# A minibinder against a ComF family protein

A tryptophan on a target helix was the landmark of this site, with side chains from three binder helices gathered around it. The target was a ComF family protein from Chitinophagaceae, and the binder was a 74-residue miniprotein.

Target sequence: MTKILSETFHNLMHLFFPHVCEGCGTDILDNDALLCAICHTKLPETNFIEKENNLVEQKFYGQLKVDAAGAAFYFTKEGMLQHLIKQLKYHNNKQIGFYLGRQLGNFLAQTNRFNDVDVIIPLPLNPRKEKKRGYNQAAVIAEGVNSIWQKPVNTKAVERKIFTETQTHKDRINRWQSMRNVFEVTNADELSGKNILLIDDIITTGATLEACGEKILCVPNTKLFIATVAFTI

Starting binder: SIEALARALKRAVEAVEREGTEESYRAASDAYDRLYNALYEQREEMLGWEMVEEDEEETQFALFLAMHRLVDQV

Structure prediction before any mutation:
Amino acid sequence: MTKILSETFHNLMHLFFPHVCEGCGTDILDNDALLCAICHTKLPETNFIEKENNLVEQKFYGQLKVDAAGAAFYFTKEGMLQHLIKQLKYHNNKQIGFYLGRQLGNFLAQTNRFNDVDVIIPLPLNPRKEKKRGYNQAAVIAEGVNSIWQKPVNTKAVERKIFTETQTHKDRINRWQSMRNVFEVTNADELSGKNILLIDDIITTGATLEACGEKILCVPNTKLFIATVAFTI
Amino acid sequence: SIEALARALKRAVEAVEREGTEESYRAASDAYDRLYNALYEQREEMLGWEMVEEDEEETQFALFLAMHRLVDQV
Repeated sequence: MTKILSETFHNLMHLFFPHVCEGCGTDILDNDALLCAICHTKLPETNFIEKENNLVEQKFYGQLKVDAAGAAFYFTKEGMLQHLIKQLKYHNNKQIGFYLGRQLGNFLAQTNRFNDVDVIIPLPLNPRKEKKRGYNQAAVIAEGVNSIWQKPVNTKAVERKIFTETQTHKDRINRWQSMRNVFEVTNADELSGKNILLIDDIITTGATLEACGEKILCVPNTKLFIATVAFTI
Repeated sequence: SIEALARALKRAVEAVEREGTEESYRAASDAYDRLYNALYEQREEMLGWEMVEEDEEETQFALFLAMHRLVDQV
């Protein structure tokens, strides 16, 4: 009785307040809007998507051949984007990933720098974490991009291997050296001759994107583009 | 410095490739630990605070790849 009444009350409260701004919590917003107009304008745009030689591209100079790269927003400690990404990653709020993907898609569609992209590949997530979370956040973002920019998304041609703990000095060094191969192209025919956009939620050092991008570029006649929602300074 | 630790690891790995002895693997493991621990202490700055909030497996993965980039750059 008490459990059933608690669940009924919870569901009833959702009917009265089903829709609040994910940025500030106001219930004064348009239907279906994720953010109120004020919070939407506070998203800290980088303008890197439209700009050559931006700070994202600079992370790959000398390391990875990238035809264009960028990120939509600055990621700041204690900022609104941090809160949104936490909700996406840890609180089962896929709608945030789709929203952020639509914003990224708008930036991609408004420039010529990414026009040659044929297919979007979301960065593969650790398979154990994907099973636990129920989705890959990069793939949800890619769906949002596709909804605006209409480049197809391929979630299967690149995979991330699982590695295991080791105890010997030899096994530790060998495992670390093998980590260059943690990403694997499992269907090269789907990628051969194509211009590929690799998408992720956040770029920090670029090391993970580089490791994946290197494997994509091993497929004949490919070009690599990179875009993320967030950029850390 | 992180650069000095990366150079030490690079040299130790090169010695492993040349010699393949238990001693060379131990030296490389020690150089690895020094660089890893230095990066781990700076992980919020290097990887963003968000990586600190993920589980330890993902933090370790990101640091492993960052170590490869650093060693390749020196």

Around that tryptophan, W176, the target offered nonpolar surface at I173 and M179, flanked by the positive charges of R172 and R180. All structures and outcomes here were computed by a prediction model rather than measured, and real binding may differ.

## Trial 1: D55→W and R69→T

Together, D55→W and R69→T gave a far poorer predicted binder than the start. Binder loop residue D55 had formed a salt bridge with target K129, while R69 on helix 4 had paired with target E210 and hydrogen-bonded to the backbone of K59 and T205. Neither replacement carried a charge, but the variant could not be placed reliably, leaving the cause unresolved.

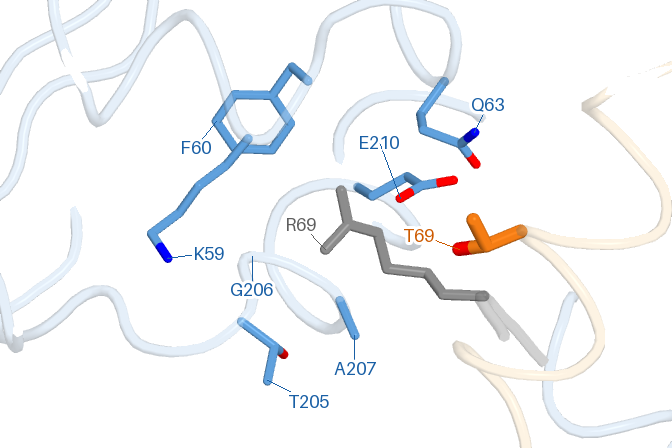
R69→T laid onto the earlier pose, with the old side chain gray, the new one orange, and target residues including K59, T205 and E210 blue. These views use one predicted model apiece and draw its polar contacts as dashes; some don't hold up in repeat predictions, and the text doesn't count them.

## Trial 2: V13→D and S29→V

With V13→D and S29→V, the score hardly moved, and the start was retained. On helix 1, D13 still lay against target W176 and added a hydrogen bond to Q177. On helix 2, V29 traded hydrogen bonds to target H169 and R172 for packing against both and I173. Gains and losses may have cancelled.

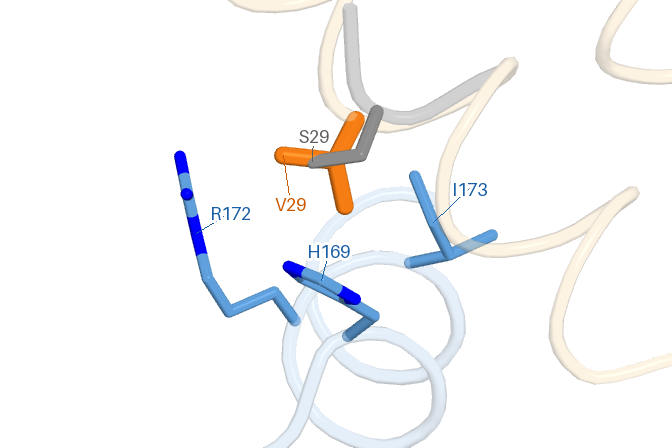
S29→V beside target H169, R172 and I173.

## Trial 3: H68→L

The single change H68→L was far superior by the score and was carried forward. The histidine on helix 4 had rested against target W176 and M179 and hydrogen-bonded to the W176 backbone. Leucine gave up that bond but extended the packing to target Q177 and R180. This patch probably rewarded a well-fitted nonpolar side chain more than a polar ring, which is costly to take out of water.

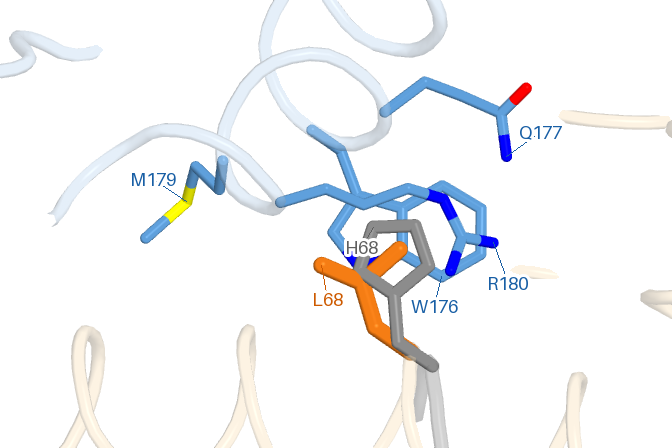
H68→L among target W176, Q177, M179 and R180.

## Trial 4: Y32→E and L47→N

Combining Y32→E with L47→N made a far poorer predicted binder than the best design so far. Y32 on helix 2 had spanned target R172, I173 and W176; glutamate gained a salt bridge to R172 but lost the tryptophan. Binder position 47 only grazed the target before and after. Losing the aromatic ring seemed the likelier cause, although the changes were not separated.

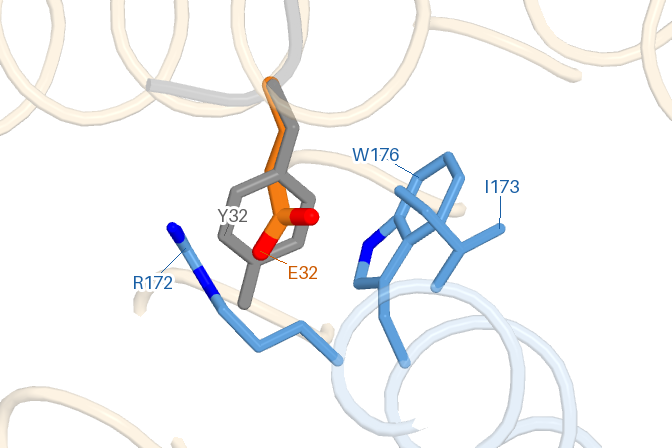
Y32→E with target R172, I173 and W176.

## Trial 5: F64→D and A66→L

F64→D and A66→L, both on helix 4, produced a better predicted binder and joined L68 in the best design so far. D64 preserved the phenylalanine's contacts with target W176 and M179, including a backbone hydrogen bond to W176. L66 settled against target T205, which alanine had scarcely reached. The added packing was a plausible contributor, but the credit belonged to the pair.

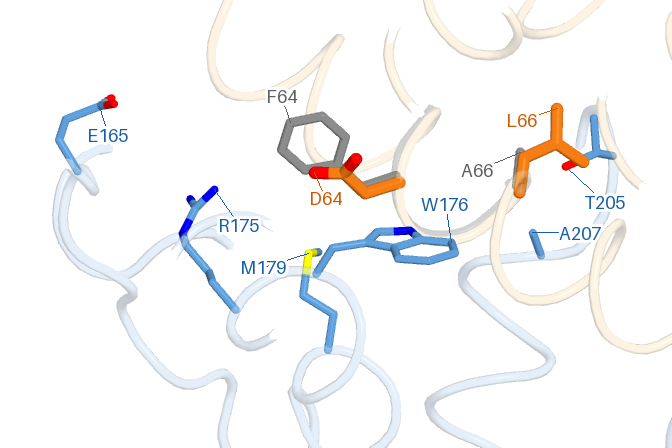
F64→D and A66→L near target R175, W176, M179, T205 and A207.

## Trial 6: D55→A

On its own, D55→A was far inferior by the score and was dropped. The loop aspartate had only brushed target K129, and alanine made no lasting contact. Yet the binder shifted, and its E44 and E57 lost their salt bridges to target K77 and R128. The local contacts did not explain so large a fall; the aspartate may have supported the loop's shape or complemented the nearby positive charge.

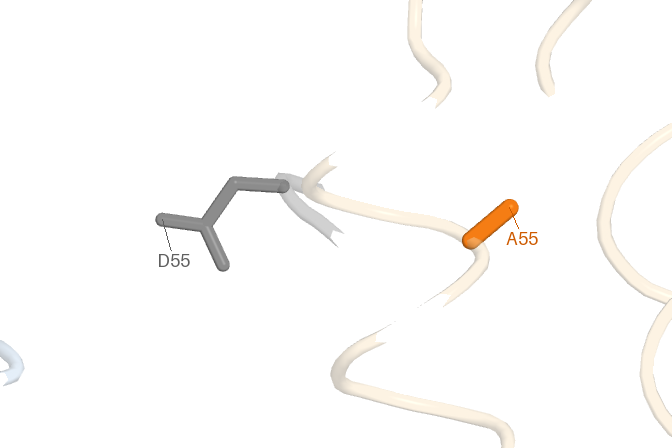
D55→A with the old binder laid onto the new pose and no target residue near enough to draw.

## Trial 7: L47→V and F61→M

The variant carrying L47→V and F61→M scored level with the best design so far and was not kept. V47, at the end of helix 2, found target F75, T76 and T232. On helix 4, M61 retained target R160 and M179 but lost the ring's contacts with V182 and F183. More packing in one place perhaps offset less in another.

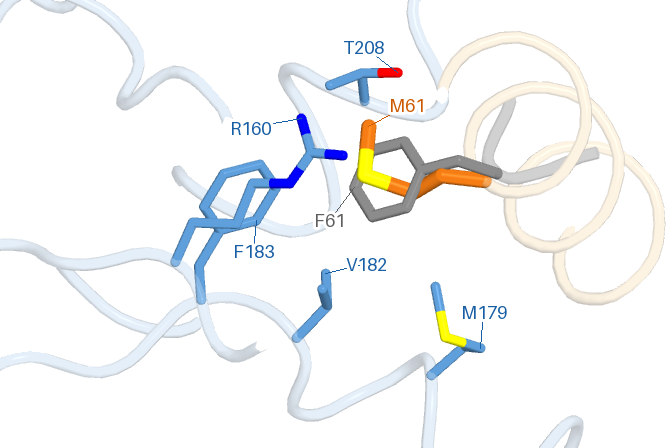
F61→M against target R160, M179, V182 and F183.

## Trial 8: E54→Q and F61→E

E54→Q with F61→E left predicted binding about the same, and neither was adopted. On helix 3, Q54 lost the glutamate's salt bridges to target K89 and K129 and its hydrogen bond to Y90. Binder E61 replaced much of the aromatic packing with a salt bridge to target R160 and a hydrogen bond to N126. Meanwhile, binder E58 switched from those two partners to K89 and Y90, apparently covering the vacancy.

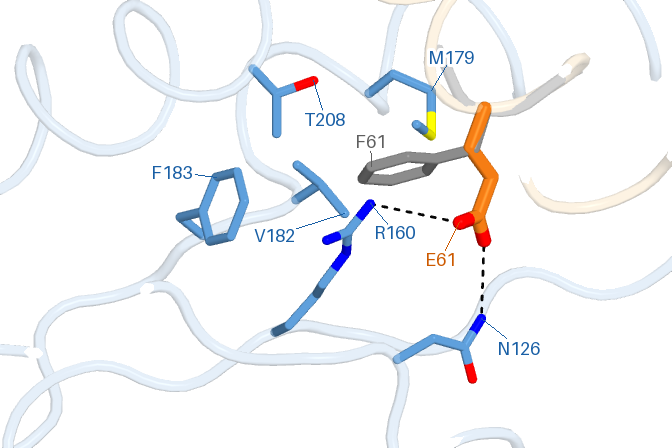
F61→E near target N126, R160, M179 and F183.

## Trial 9: L47→Q and W49→Q

Two glutamines, from L47→Q and W49→Q, made no real difference to the score and were set aside. Binder position 47 remained at the fringe of target T204. On helix 3, W49 had lain against target K77 and Q82, whereas glutamine only skimmed K77. That tryptophan's packing therefore seemed dispensable.

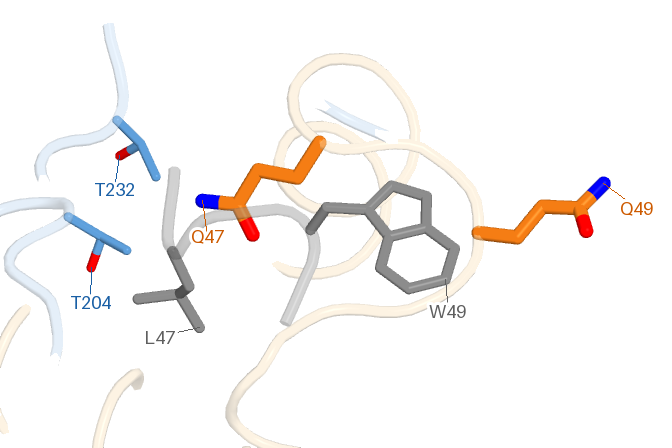
W49→Q and L47→Q with target T204 and T232, the old binder laid onto the new pose.

## Trial 10: W49→E

W49→E was neither superior nor inferior by the score, so tryptophan stayed. The glutamate exchanged packing against target K77 and Q82 for a salt bridge to K77. Aromatic, neutral polar and acidic side chains had all fared alike here, suggesting a permissive position.

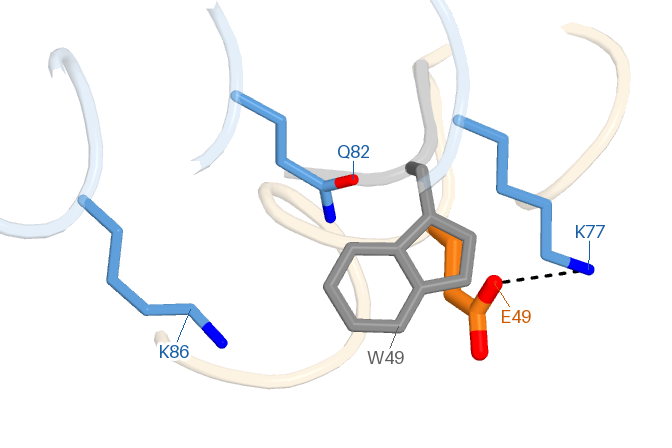
W49→E beside target K77, Q82 and K86.

## Trial 11: A28→W and L66→N

Introducing A28→W and L66→N gave a comparable predicted binder, which was not carried forward. On helix 2, W28 reached beyond target I173 to R172 and W176. Binder N66 stayed against target T205 and added a hydrogen bond to it. Contacts with target K129 and Q63 were lost elsewhere, possibly balancing these additions.

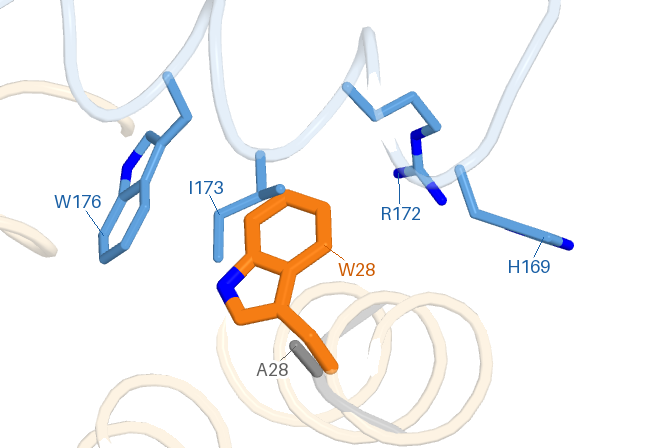
A28→W among target H169, R172, I173 and W176.

## Trial 12: Q73→N

The score was essentially unchanged by Q73→N, and the best design so far stood. Near the end of helix 4, the shorter amide kept the hydrogen bond to target Q63 but no longer packed against it. Binder R69 picked up contact with Q63, so little was lost overall.

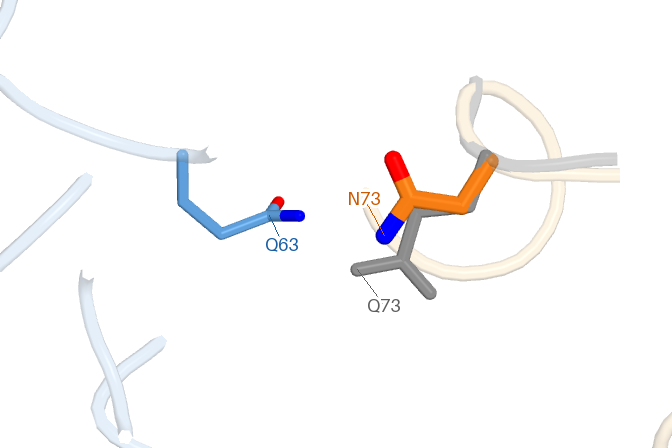
Q73→N next to target Q63.

## Trial 13: L9→Y and L68→Y

L9→Y and L68→Y together were far inferior by the score and were discarded. Y9 on helix 1 kept target W176 and added I173. Binder Y68, however, lost target M179, and the nearby salt bridge from binder D72 to target R180 disappeared. A bulky ring probably fitted position 68 less well than leucine, though Y9 could have shared the blame.

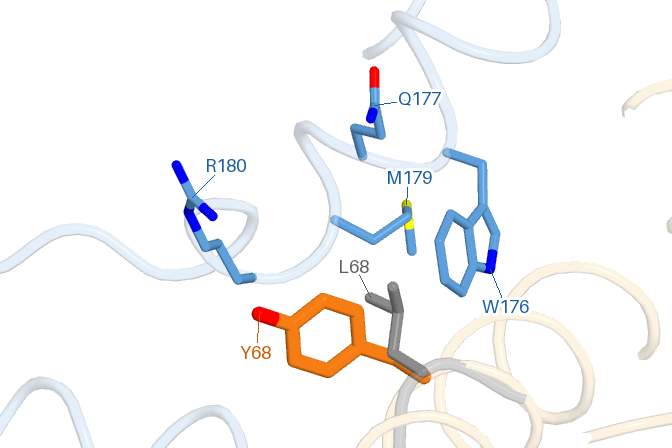
L68→Y against target W176, Q177, M179 and R180.

## Trial 14: Y32→R and L68→R

The pair Y32→R and L68→R yielded a poorer predicted binder and was rejected. Both arginines still touched target W176, but each lay near a like charge: binder R32 by target R172, and binder R68 by target R180. Position 68 also lost target M179. Repulsion and reduced packing were both reasonable explanations, with neither change tested alone.

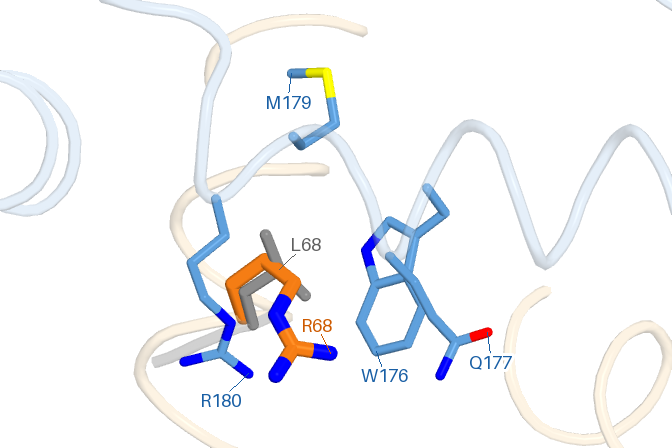
L68→R with target W176, Q177, M179 and R180.

## Trial 15: E44→A

After E44→A, predicted binding was much as before, and the change was not kept. Trimming this helix 2 side chain removed its salt bridge to target K77 and left no stable contact. The bridge seemed to be worth little, as is common when water can solvate both charges.

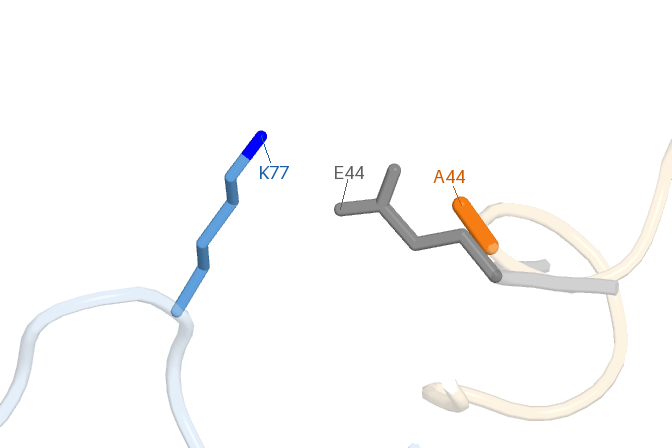
E44→A near target K77.

## Trial 16: S29→D and E44→K

S29→D plus E44→K roughly tied with the best design so far and did not replace it. Binder D29 kept a hydrogen bond to target H169 and formed a salt bridge with R172. Binder K44 hardly met target K77, which paired with binder E45 instead. Polar contacts from helix 4 to target N126 and R128 were lost, perhaps offsetting any gain.

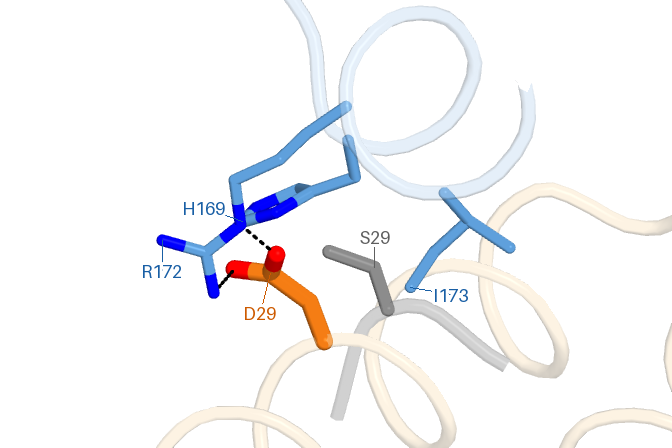
S29→D beside target H169, R172 and I173.

## Trial 17: R69→H

R69→H scored about the same, and arginine remained in place. It had hydrogen-bonded to the backbone of target T205, touched A207 and formed a salt bridge with E210. Histidine instead hydrogen-bonded to E210 and leaned on target Q63. A polar link to E210 appeared sufficient, even without a salt bridge.

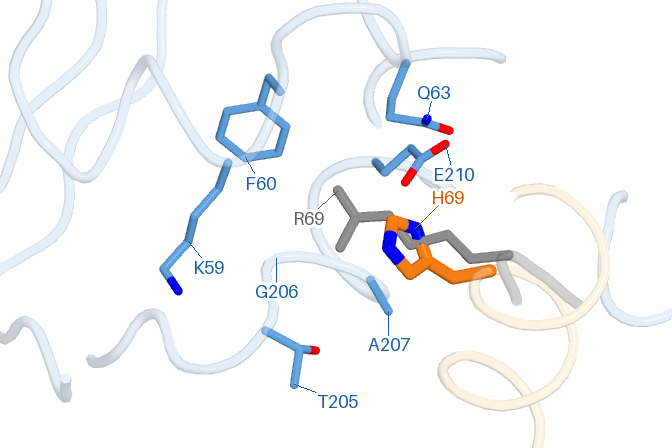
R69→H among target Q63, T205, A207 and E210.

## Trial 18: E44→K and Q73→N

Made together, E44→K and Q73→N were superior by the score, and both were kept. K44 gave up the salt bridge to target K77, while N73 held the hydrogen bond to target Q63. Binder E45 gained a backbone hydrogen bond with K77, and binder M46 settled against target T204 and T232. That repacking may have helped, but Q73→N alone and E44→K alongside S29→D had been neutral, and the contacts did not fully explain the difference.

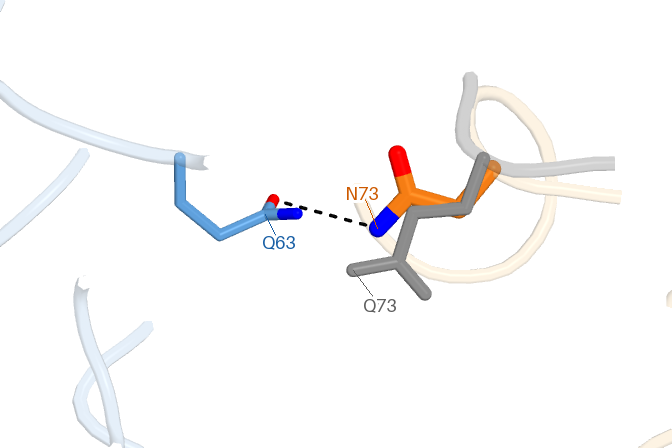
Q73→N alongside target Q63.

## What the target wants from a binder

The best design overall came from trial 18 and carried E44→K, F64→D, A66→L, H68→L and Q73→N. It was a far better predicted binder than the start, with a confidently modelled interface.

Final binder: SIEALARALKRAVEAVEREGTEESYRAASDAYDRLYNALYEQRKEMLGWEMVEEDEEETQFALDLLMLRLVDNV

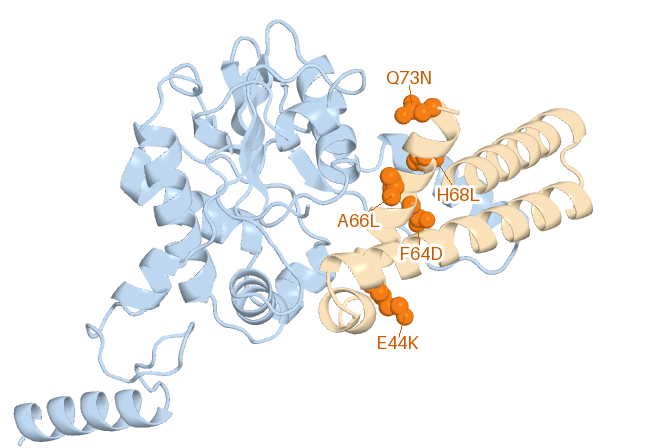
The final complex, with the target pale blue, the binder pale orange and the side chains that differ from the start as orange spheres.

Above all, the predictions favored close nonpolar packing around target W176 and M179. Leucine at binder position 68 was the clearest preference: histidine was much poorer, and pairs containing tyrosine or arginine there also lost ground. Tyrosine at binder position 32 seemed worth keeping against target R172 and W176, although it was only replaced in paired changes. D64 and L66 were favored together, as were K44 and N73.

Away from the tryptophan, the predictions favored aspartate at binder position 55, which in the final model paired with target K89 and K129 and hydrogen-bonded to Y90. Binder position 69 accepted either arginine or histidine as a partner for target E210, and binder positions 29, 49 and 61 tolerated quite varied chemistry. The things to avoid, by these predictions, were removing the loop aspartate, sacrificing packing on target W176 or M179 from binder positions 32 and 68, and placing positive charge beside target R172 and R180.